User: The target is the abasic site processing protein from Rhodanobacteraceae.

Target sequence: MCGRFTGDKSPRQWARVLGVAVDPATLAKLADLPSGPRYNVPPGTRTWIAASAPDGGIAFDEWLWAFPTSHGNRINVRSETAHRVPEYREHFDRHRCVVLATGFYEPAGEKSARNRPWYYFTPSDHAPLFLGGIIKPDGFAILTRAPVEPVASVHDRSPVMVPVGNVVSWLDPEVAGTDALEQFAPVDHDRGLQGWRVGDGAKRPGNDDATLIEPIDAGDSDGRLLP

Starting nanobody, numbered sequentially along its chain: QVQLQESGGGLVQAGGSLRLSCAASGNIFSFGFLGWYRQAPGKEREFVAAILFGRYIDYADSVKGRFTISRDNAKNTVYLQMNSLKPEDTAVYYCASGQRRYWGQGTQVTVSS

Predicted complex (target, then binder):
Amino acid sequence: MCGRFTGDKSPRQWARVLGVAVDPATLAKLADLPSGPRYNVPPGTRTWIAASAPDGGIAFDEWLWAFPTSHGNRINVRSETAHRVPEYREHFDRHRCVVLATGFYEPAGEKSARNRPWYYFTPSDHAPLFLGGIIKPDGFAILTRAPVEPVASVHDRSPVMVPVGNVVSWLDPEVAGTDALEQFAPVDHDRGLQGWRVGDGAKRPGNDDATLIEPIDAGDSDGRLLP
Amino acid sequence: QVQLQESGGGLVQAGGSLRLSCAASGNIFSFGFLGWYRQAPGKEREFVAAILFGRYIDYADSVKGRFTISRDNAKNTVYLQMNSLKPEDTAVYYCASGQRRYWGQGTQVTVSS
Repeated sequence: MCGRFTGDKSPRQWARVLGVAVDPATLAKLADLPSGPRYNVPPGTRTWIAASAPDGGIAFDEWLWAFPTSHGNRINVRSETAHRVPEYREHFDRHRCVVLATGFYEPAGEKSARNRPWYYFTPSDHAPLFLGGIIKPDGFAILTRAPVEPVASVHDRSPVMVPVGNVVSWLDPEVAGTDALEQFAPVDHDRGLQGWRVGDGAKRPGNDDATLIEPIDAGDSDGRLLP
Repeated sequence: QVQLQESGGGLVQAGGSLRLSCAASGNIFSFGFLGWYRQAPGKEREFVAAILFGRYIDYADSVKGRFTISRDNAKNTVYLQMNSLKPEDTAVYYCASGQRRYWGQGTQVTVSS
């Protein structure tokens, strides 16, 4: 389950890498917004997402990380089955988004364990991440999939990560959700990830500082996953 | 700052129509959410309709096919066209933006049988 990630208070670098695809109202909104890392984005908070705008551009806004269903709020939806679940199908096919992130945390070990170690994953080249999601008026959920390495060594789910070159088609409501997923392979983006074990600080949602992403036992092979 | 002002409410017979307007100060284009909620006496405020990112239009199941949300960018205004009104549509109707961060004062709609 992807339940925690890192980002920025201002998504200007995501707008920069998407370039001319970003609509002018979004660029104006971001012009004076102060930047600064967010090291601990928990569920039930607002964060920056992107979605398709009416003129074919991409718009950014802050959206609540909680997707309402008849059975309560969800923070994740399995991309493998979303097309078969009535409450997810329309959103998966026509109302996708991307979450603007710099990295994400995953717990390791047995799900019943009391104090699971957390690992942090981020691109080795520091490129922005675009986590695939679906939206409703009241919130969004992150789409998950079966992991590949290095995430597979740690956890049994991974967020869907949309390569920058596929973001426009991913957001296109004329592309069905399964077709949008099939335009890229998990191994292509996961090959660029690095990961390492972190301390327990991110488990507390009120913490938000750079120490949260520092490796435990820096340089120790037990704490660092090789791509 | 965004301020929202609803108008167009009133008393109407069942089967009738009303058009609500929401005039905004500020640029409502900068928000991914523009929408309408309603609150009947003794009930919680409920979702009616929204335009998401200027493109996705969503309706509550109870109003699909009867209500139409639209916007006029030049007038900085959002509309709710309400047709085939029923007594259960009686409520105070609120305009919202910024995903429920900004609210208008509300306009009363009363549908008589």

All structures and binding outcomes here are computed predictions, with no measurements behind them.

Tag the G54E variant as predicted better, worse or a tie.

Model: Predicted worse, by a large margin. Binder Gly54, in CDR2, only grazes target Pro54, and with glutamate there the complex has no reliable pose. A negative charge may be unwelcome near target Asp55, but that is an inference. The starting design remains the running best.

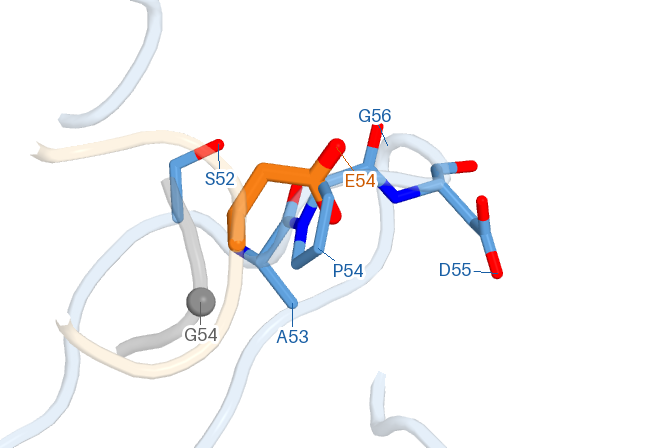
G54E is laid onto the earlier pose near target Ala53, Pro54 and Asp55, with the old residue gray, the new one orange and the target's residues blue. These views use one predicted model apiece and draw its polar contacts as dashes; the text follows the consensus of the predictions, so the two can differ.

User: Classify the R55H variant as affinity-enhancing, affinity-reducing or neutral in the predictions.

Model: Affinity-reducing, as predicted. Binder Arg55, in CDR2, lies against target Ser52, Ala53 and Pro173, hydrogen bonding to Ser52 and the Ala53 backbone. Histidine keeps only the Pro173 contact, probably because it lacks arginine's reach. Arg55 stays.

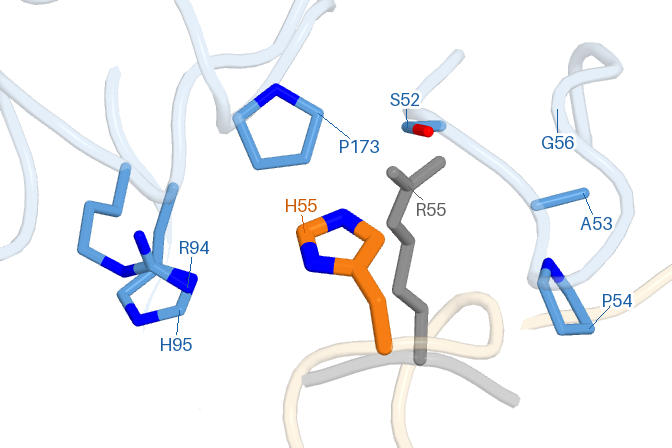
R55H is shown with target Ser52, Ala53 and Pro173.

User: True or false: Y56H strengthens predicted binding to the target.

Model: True, predicted binding improves. Binder Tyr56, in CDR2, rests against target Arg94, His95 and Ile135. Histidine sits against His95 and Pro173 instead and adds a hydrogen bond to His95. The smaller ring seems to place a polar atom where the target can use it. Y56H is carried forward.

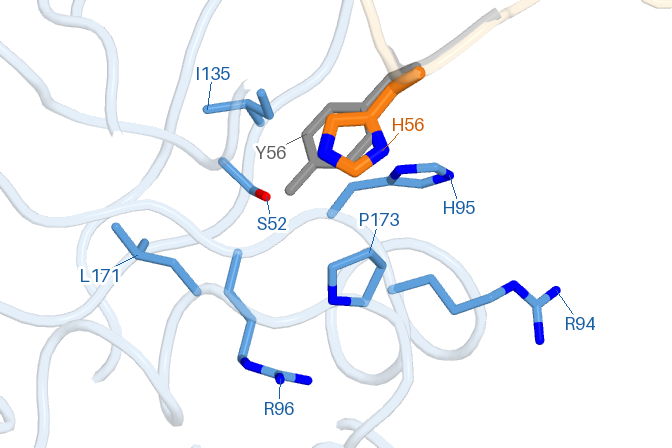
Y56H is shown among target Arg94, His95, Ile135 and Pro173.

User: Is modelled binding worse or better with F53W+D58Y?

Model: Far worse in the model. Both mutations are in CDR2. Binder Phe53 occupies a largely hydrophobic patch formed by target Ile49, Ala51, Ala59, Asp61, Trp63 and Ile135, and tryptophan touches these plus Phe60. Binder Tyr58 keeps aspartate's contact with target Pro137 and adds packing and hydrogen bonds with His91 and His95.

Elsewhere, binder Leu52 gains target Lys136, while binder Tyr37 loses its hydrogen bond to target Asp138. The contacts mostly grow, so they do not explain the drop, and this pair cannot separate the two mutations. Neither is kept.

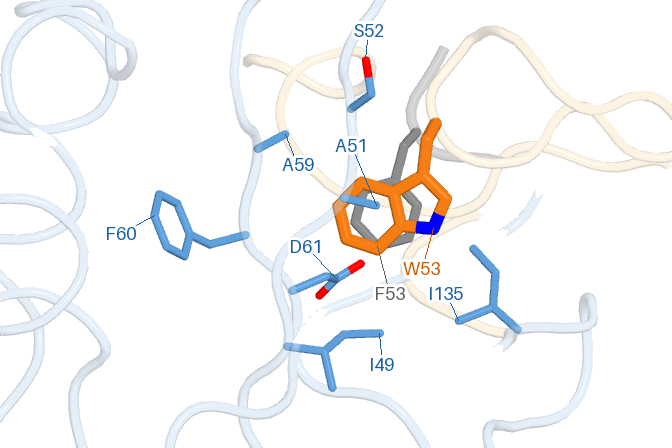
F53W is shown with target Ile49, Ala51, Ala59, Phe60 and Ile135.

User: Identify the impact of S30Y+D58N on computed binding strength.

Model: Computed binding strength increases. In CDR1, binder Tyr30 retains serine's backbone hydrogen bond to target Lys29 and adds packing against that lysine. Binder Asn58 touches target Pro137 as aspartate does, but without the charge.

Binder His56 gains hydrogen bonds to the backbones of target Ser52 and Arg94. Binder Arg55 trades its bond to the target Ala53 backbone for a salt bridge with Asp172, and binder Arg101 loses its salt bridges to target Asp61 and Glu62. Either the added packing or the removed charge could be responsible, and both mutations join the running best.

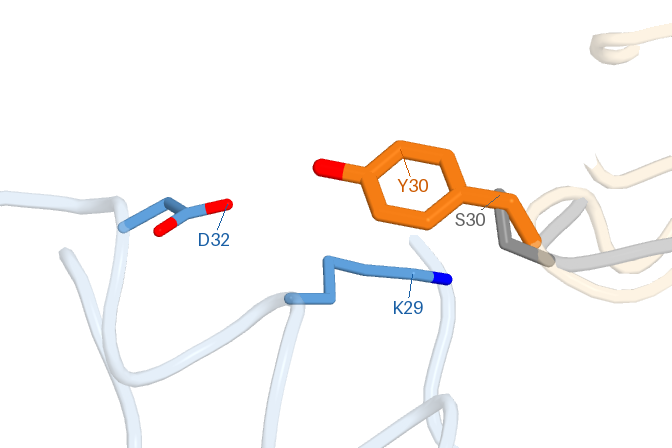
S30Y is shown beside target Lys29 and Asp32.

User: Is the F53W+R100Y variant expected to bind more tightly than the running best?

Model: No; expected binding is much weaker. The mutations enlarge binder Phe53 in its hydrophobic patch and remove the salt bridge from binder Arg100, in CDR3, to target Asp138. No dependable pose emerges, so there are no new contacts to show which matters more. The variant is dropped.

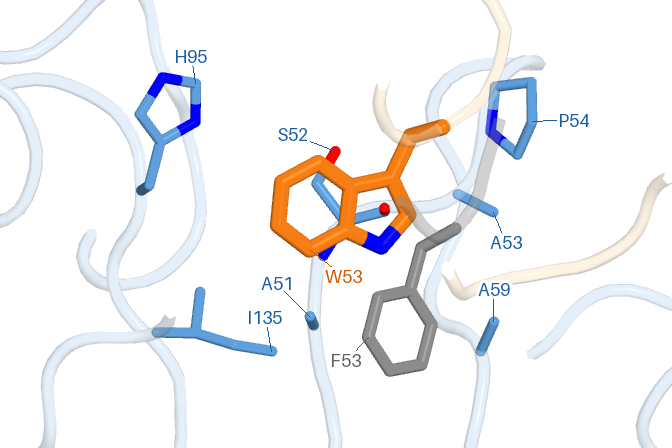
F53W is shown near target Ala51, Ala59, His95 and Ile135.

User: Tag the prediction for I57E as better, worse or a tie.

Model: A predicted tie. Binder Ile57, in CDR2, only brushes target Glu90 and His95, and glutamate only brushes His95. So marginal a position apparently tolerates even a new charge. The running best keeps Ile57.

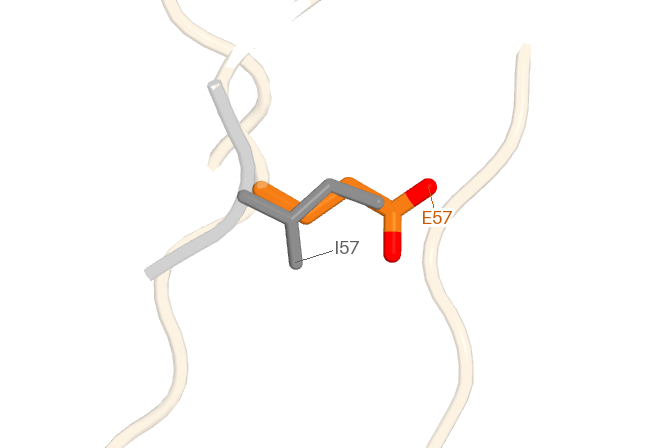
I57E is shown with no target residue close enough to draw.

User: Is Y30L+N58F predicted to be affinity-enhancing, affinity-reducing or neutral?

Model: Predicted to be affinity-enhancing. Binder Leu30 preserves tyrosine's packing and backbone hydrogen bond with target Lys29 and also reaches Ala25. Binder Phe58 extends asparagine's contact with target Pro137 to His91 and His95, whose rings offer good surfaces for an aromatic neighbour.

Binder Arg55 loses its salt bridge to target Asp172. The extra nonpolar contact plausibly outweighs that loss, though neither mutation can take the credit alone. Both are carried forward.

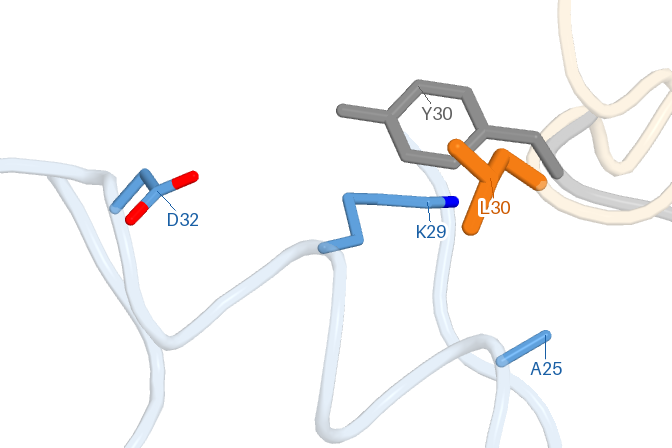
Y30L is shown with target Ala25, Lys29 and Asp32.

User: True or false: G32Y+G54N strengthens modelled binding.

Model: False; modelled binding gets weaker. Binder Gly32, in CDR1, makes a backbone hydrogen bond to target Asp61. Tyrosine replaces it with hydrogen bonds to target Asp23 and Thr26 and packing against Lys29, Ala59 and Asp61. Binder Asn54 leans on target Pro54, which glycine hardly reaches, and binder Leu30 loses target Ala25.

The bulky tyrosine may displace CDR1 from a good backbone contact, but the asparagine could also contribute. Both glycines stay.

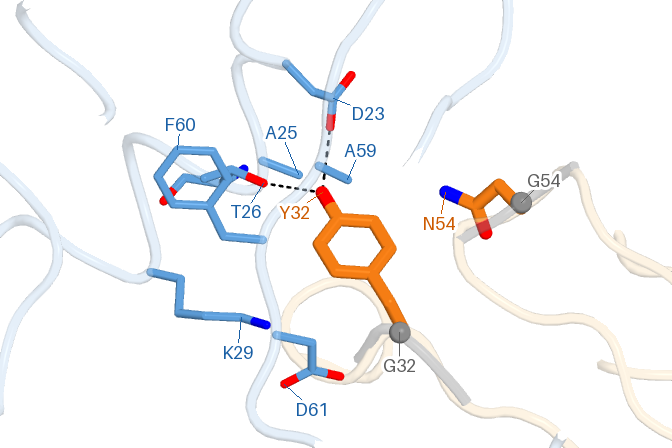
G32Y+G54N is shown with target Asp23, Thr26, Lys29 and Asp61.

User: Is predicted binding worse or better with L52D+R55Y?

Model: Predicted binding is far worse. Binder Leu52, in CDR2, nestles against target Trp63, Ile135, Lys136 and Pro137, while binder Arg55 hydrogen bonds to target Ser52. The variant cannot be placed reliably on the target. Burying aspartate's charge on that mostly nonpolar surface is probably costly, although the arginine is lost at the same time. Neither mutation is kept.

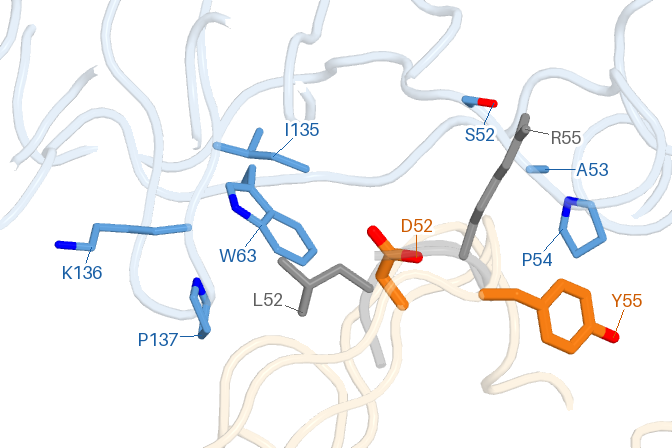
L52D+R55Y is laid onto the earlier pose near target Ser52, Trp63, Ile135 and Pro137.

User: What impact does F33T+F58M have on expected binding strength?

Model: Expected binding strength decreases. Binder Phe33, in CDR1, covers target Trp63 and Pro137, whereas threonine scarcely reaches Trp63. Binder Met58 keeps phenylalanine's partners and adds target Ile135 and Lys136.

Binder Tyr37 gains a hydrogen bond to target Asp138, and binder Lys64 a salt bridge to target Glu90. However, CDR1 loses its backbone hydrogen bonds to target Lys29 and Asp61 and its contact with Ala25. The Phe33 ring may help seat that loop, though its effect is not isolated. The running best stands.

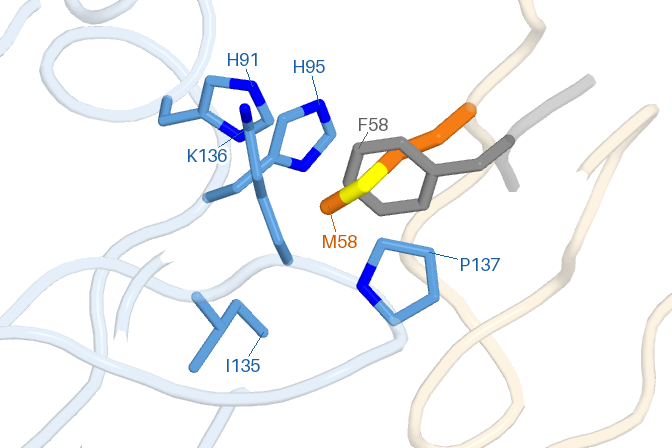
F58M is shown with target His91, His95, Ile135, Lys136 and Pro137.

User: In the model, does F33Y+R55Y bind more tightly than the running best?

Model: No; modelled binding is weaker. Binder Tyr33 meets target Trp63 and Pro137 just as phenylalanine does. Binder Tyr55 keeps target Ala53 and Pro173 and adds Pro54, but gives up arginine's packing and hydrogen bond with Ser52. Histidine at this position also loses Ser52, which suggests that contact matters, though the new hydroxyl at position 33 may carry its own cost. The variant is set aside.

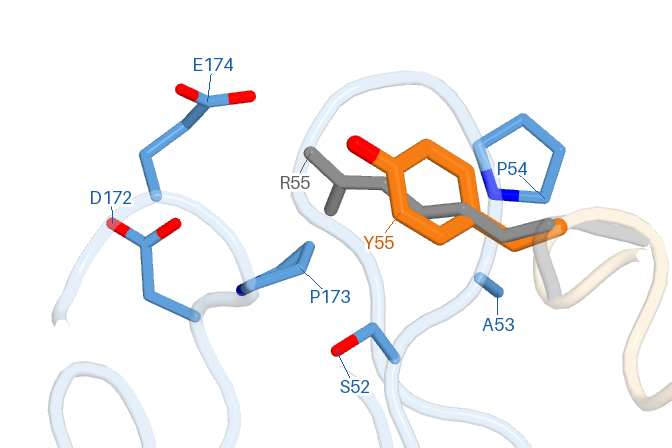
R55Y is shown with target Ser52, Ala53, Pro54 and Pro173.

User: True or false: F53Y strengthens computed binding.

Model: False; computed binding gets much weaker. Binder Tyr53 loses phenylalanine's packing with target Ile49, Ala51, Phe60, Asp61, Trp63 and Ile135. It lies against Ala53 and Ala59 and hydrogen bonds to the Phe60 backbone. The hydroxyl appears to suit the hydrophobic patch so poorly that the ring moves away.

Binder Leu30 also loses target Ala25 and its hydrogen bond to Lys29, and binder Leu52 loses target Pro137. Gains elsewhere, including binder Phe29 against target Lys29, do not compensate. Phe53 stays.

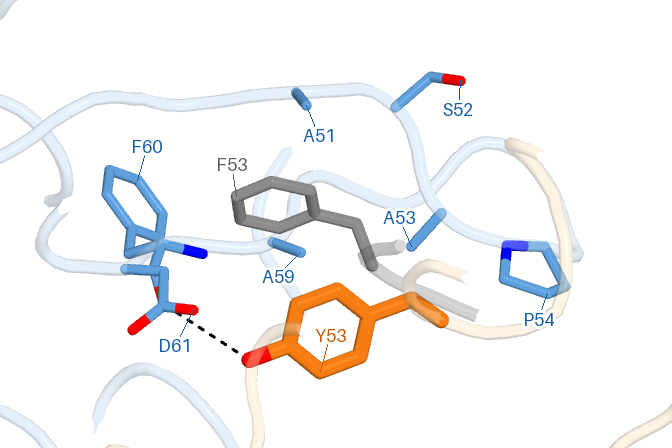
F53Y is shown with target Ala53, Ala59, Phe60 and Asp61.

User: Is predicted binding worse or better with F53W alone?

Model: Worse, by the prediction. Binder Trp53 keeps all of phenylalanine's partners except target Phe60 and adds a hydrogen bond to Asp61. Binder Phe58 gains target Lys136, binder Lys64 pairs with target Glu90, and binder Arg101 escapes the like charge of target Arg46. Binder Gln99, however, loses its hydrogen bond to the target Pro137 backbone.

These contacts do not clearly explain the decline; the larger, partly polar ring may simply fit less well. The running best is unchanged.

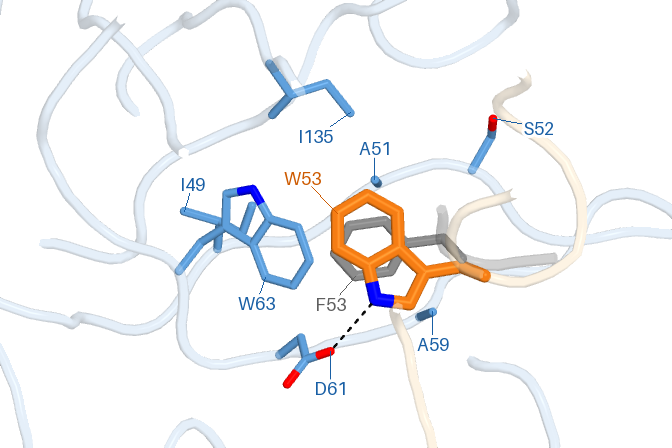
F53W is shown among target Ile49, Ala51, Asp61, Trp63 and Ile135.

User: Identify the impact of L52Y on modelled binding strength.

Model: Modelled binding strength decreases. Binder Tyr52 touches the same target residues as leucine: Trp63, Ile135, Lys136 and Pro137. Around it, binder His56 loses its hydrogen bond to the target Arg94 backbone, and binder Phe58 loses target His95. Binder Tyr37 and Arg55 gain contacts with target Asp138 and Pro54, respectively. The larger ring may nudge its CDR2 neighbours out of place. Leu52 is retained.

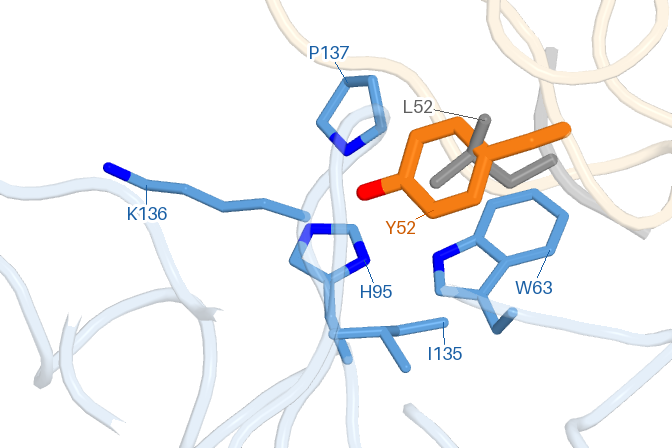
L52Y is shown with target Trp63, His95, Ile135, Lys136 and Pro137.

User: Is the F58W variant predicted to bind more tightly than the running best?

Model: No; predicted binding is weaker. Binder Trp58 keeps phenylalanine's contacts with target His91, His95 and Pro137 and adds Lys136, while binder Leu30 loses target Ala25. The extra bulk could shift the binder, but the contacts offer little explanation. Phe58 stays.

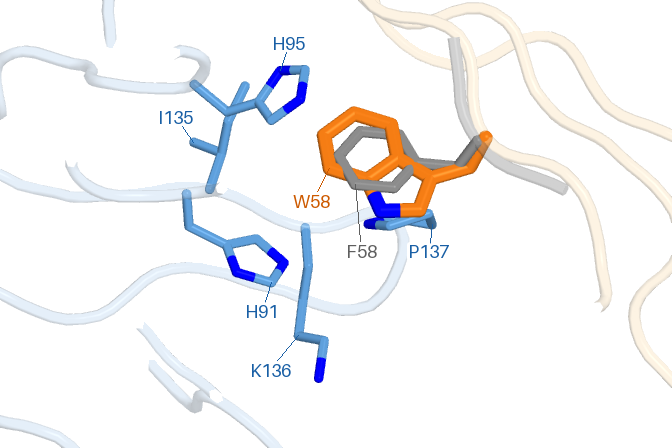
F58W is shown with target His91, His95, Lys136 and Pro137.

User: Tag the F29L+G54K variant as predicted better, worse or a tie.

Model: A tie in the predictions. In CDR1, binder Phe29 only skims target Ala25, whereas leucine settles against the target's Lys29, Leu30 and Leu33. Binder Lys54 makes fuller contact with target Pro54 than glycine does, and binder Ile28 gains target Lys29. Meanwhile, the binder's own Leu30 loses target Ala25 and its backbone hydrogen bond to Lys29. Gains and losses seem to cancel, and neither mutation is adopted.

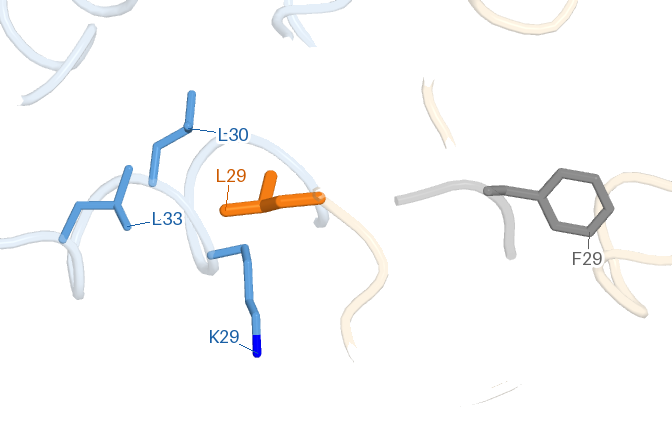
F29L is shown with the old binder laid onto the new pose, beside target Lys29, Leu30 and Leu33.

User: Which design is best overall, and what does this target want from a binder?

Model: The best design carries S30L+Y56H+D58F relative to the start. It is predicted to bind far better than the starting nanobody, with a confidently modelled interface.

Final sequence: QVQLQESGGGLVQAGGSLRLSCAASGNIFLFGFLGWYRQAPGKEREFVAAILFGRHIFYADSVKGRFTISRDNAKNTVYLQMNSLKPEDTAVYYCASGQRRYWGQGTQVTVSS

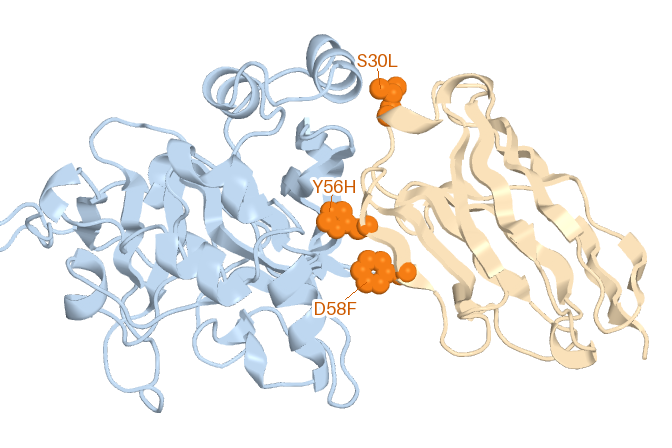
The whole final complex is shown with the target pale blue, the binder pale orange and the side chains that differ from the start as orange spheres.

The predictions favor a closely fitted hydrophobic core built around CDR2. Binder position 53 is best as phenylalanine, on the patch around target Ile49, Ala51, Trp63 and Ile135. Binder Leu52 and Phe33 cover target Trp63 and Pro137, with framework Phe47 also against Pro137. Binder Leu30 and Phe58, favored as a pair, extend the packing to target Ala25 and Lys29 and to His91 and His95, respectively.

Around that core, the predictions favor well-placed hydrogen bonds: binder His56 to target His95, binder Arg55 to target Ser52, and the backbones of binder Leu30 and Gly32 to target Lys29 and Asp61. In CDR3, Gln99 bonds to target Arg46 and the Leu64 and Pro137 backbones, though no variant tests it.

They disfavor larger rings at binder positions 52, 53 and 58, especially tyrosine at 53, as well as glutamate at 54 and histidine at 55. Aspartate at 52, threonine at 33 and tyrosine at 32, 33, 55 or 100 are suspect, but appear only in paired mutations. On this surface, predicted binding seems to depend more on fit than on added contacts.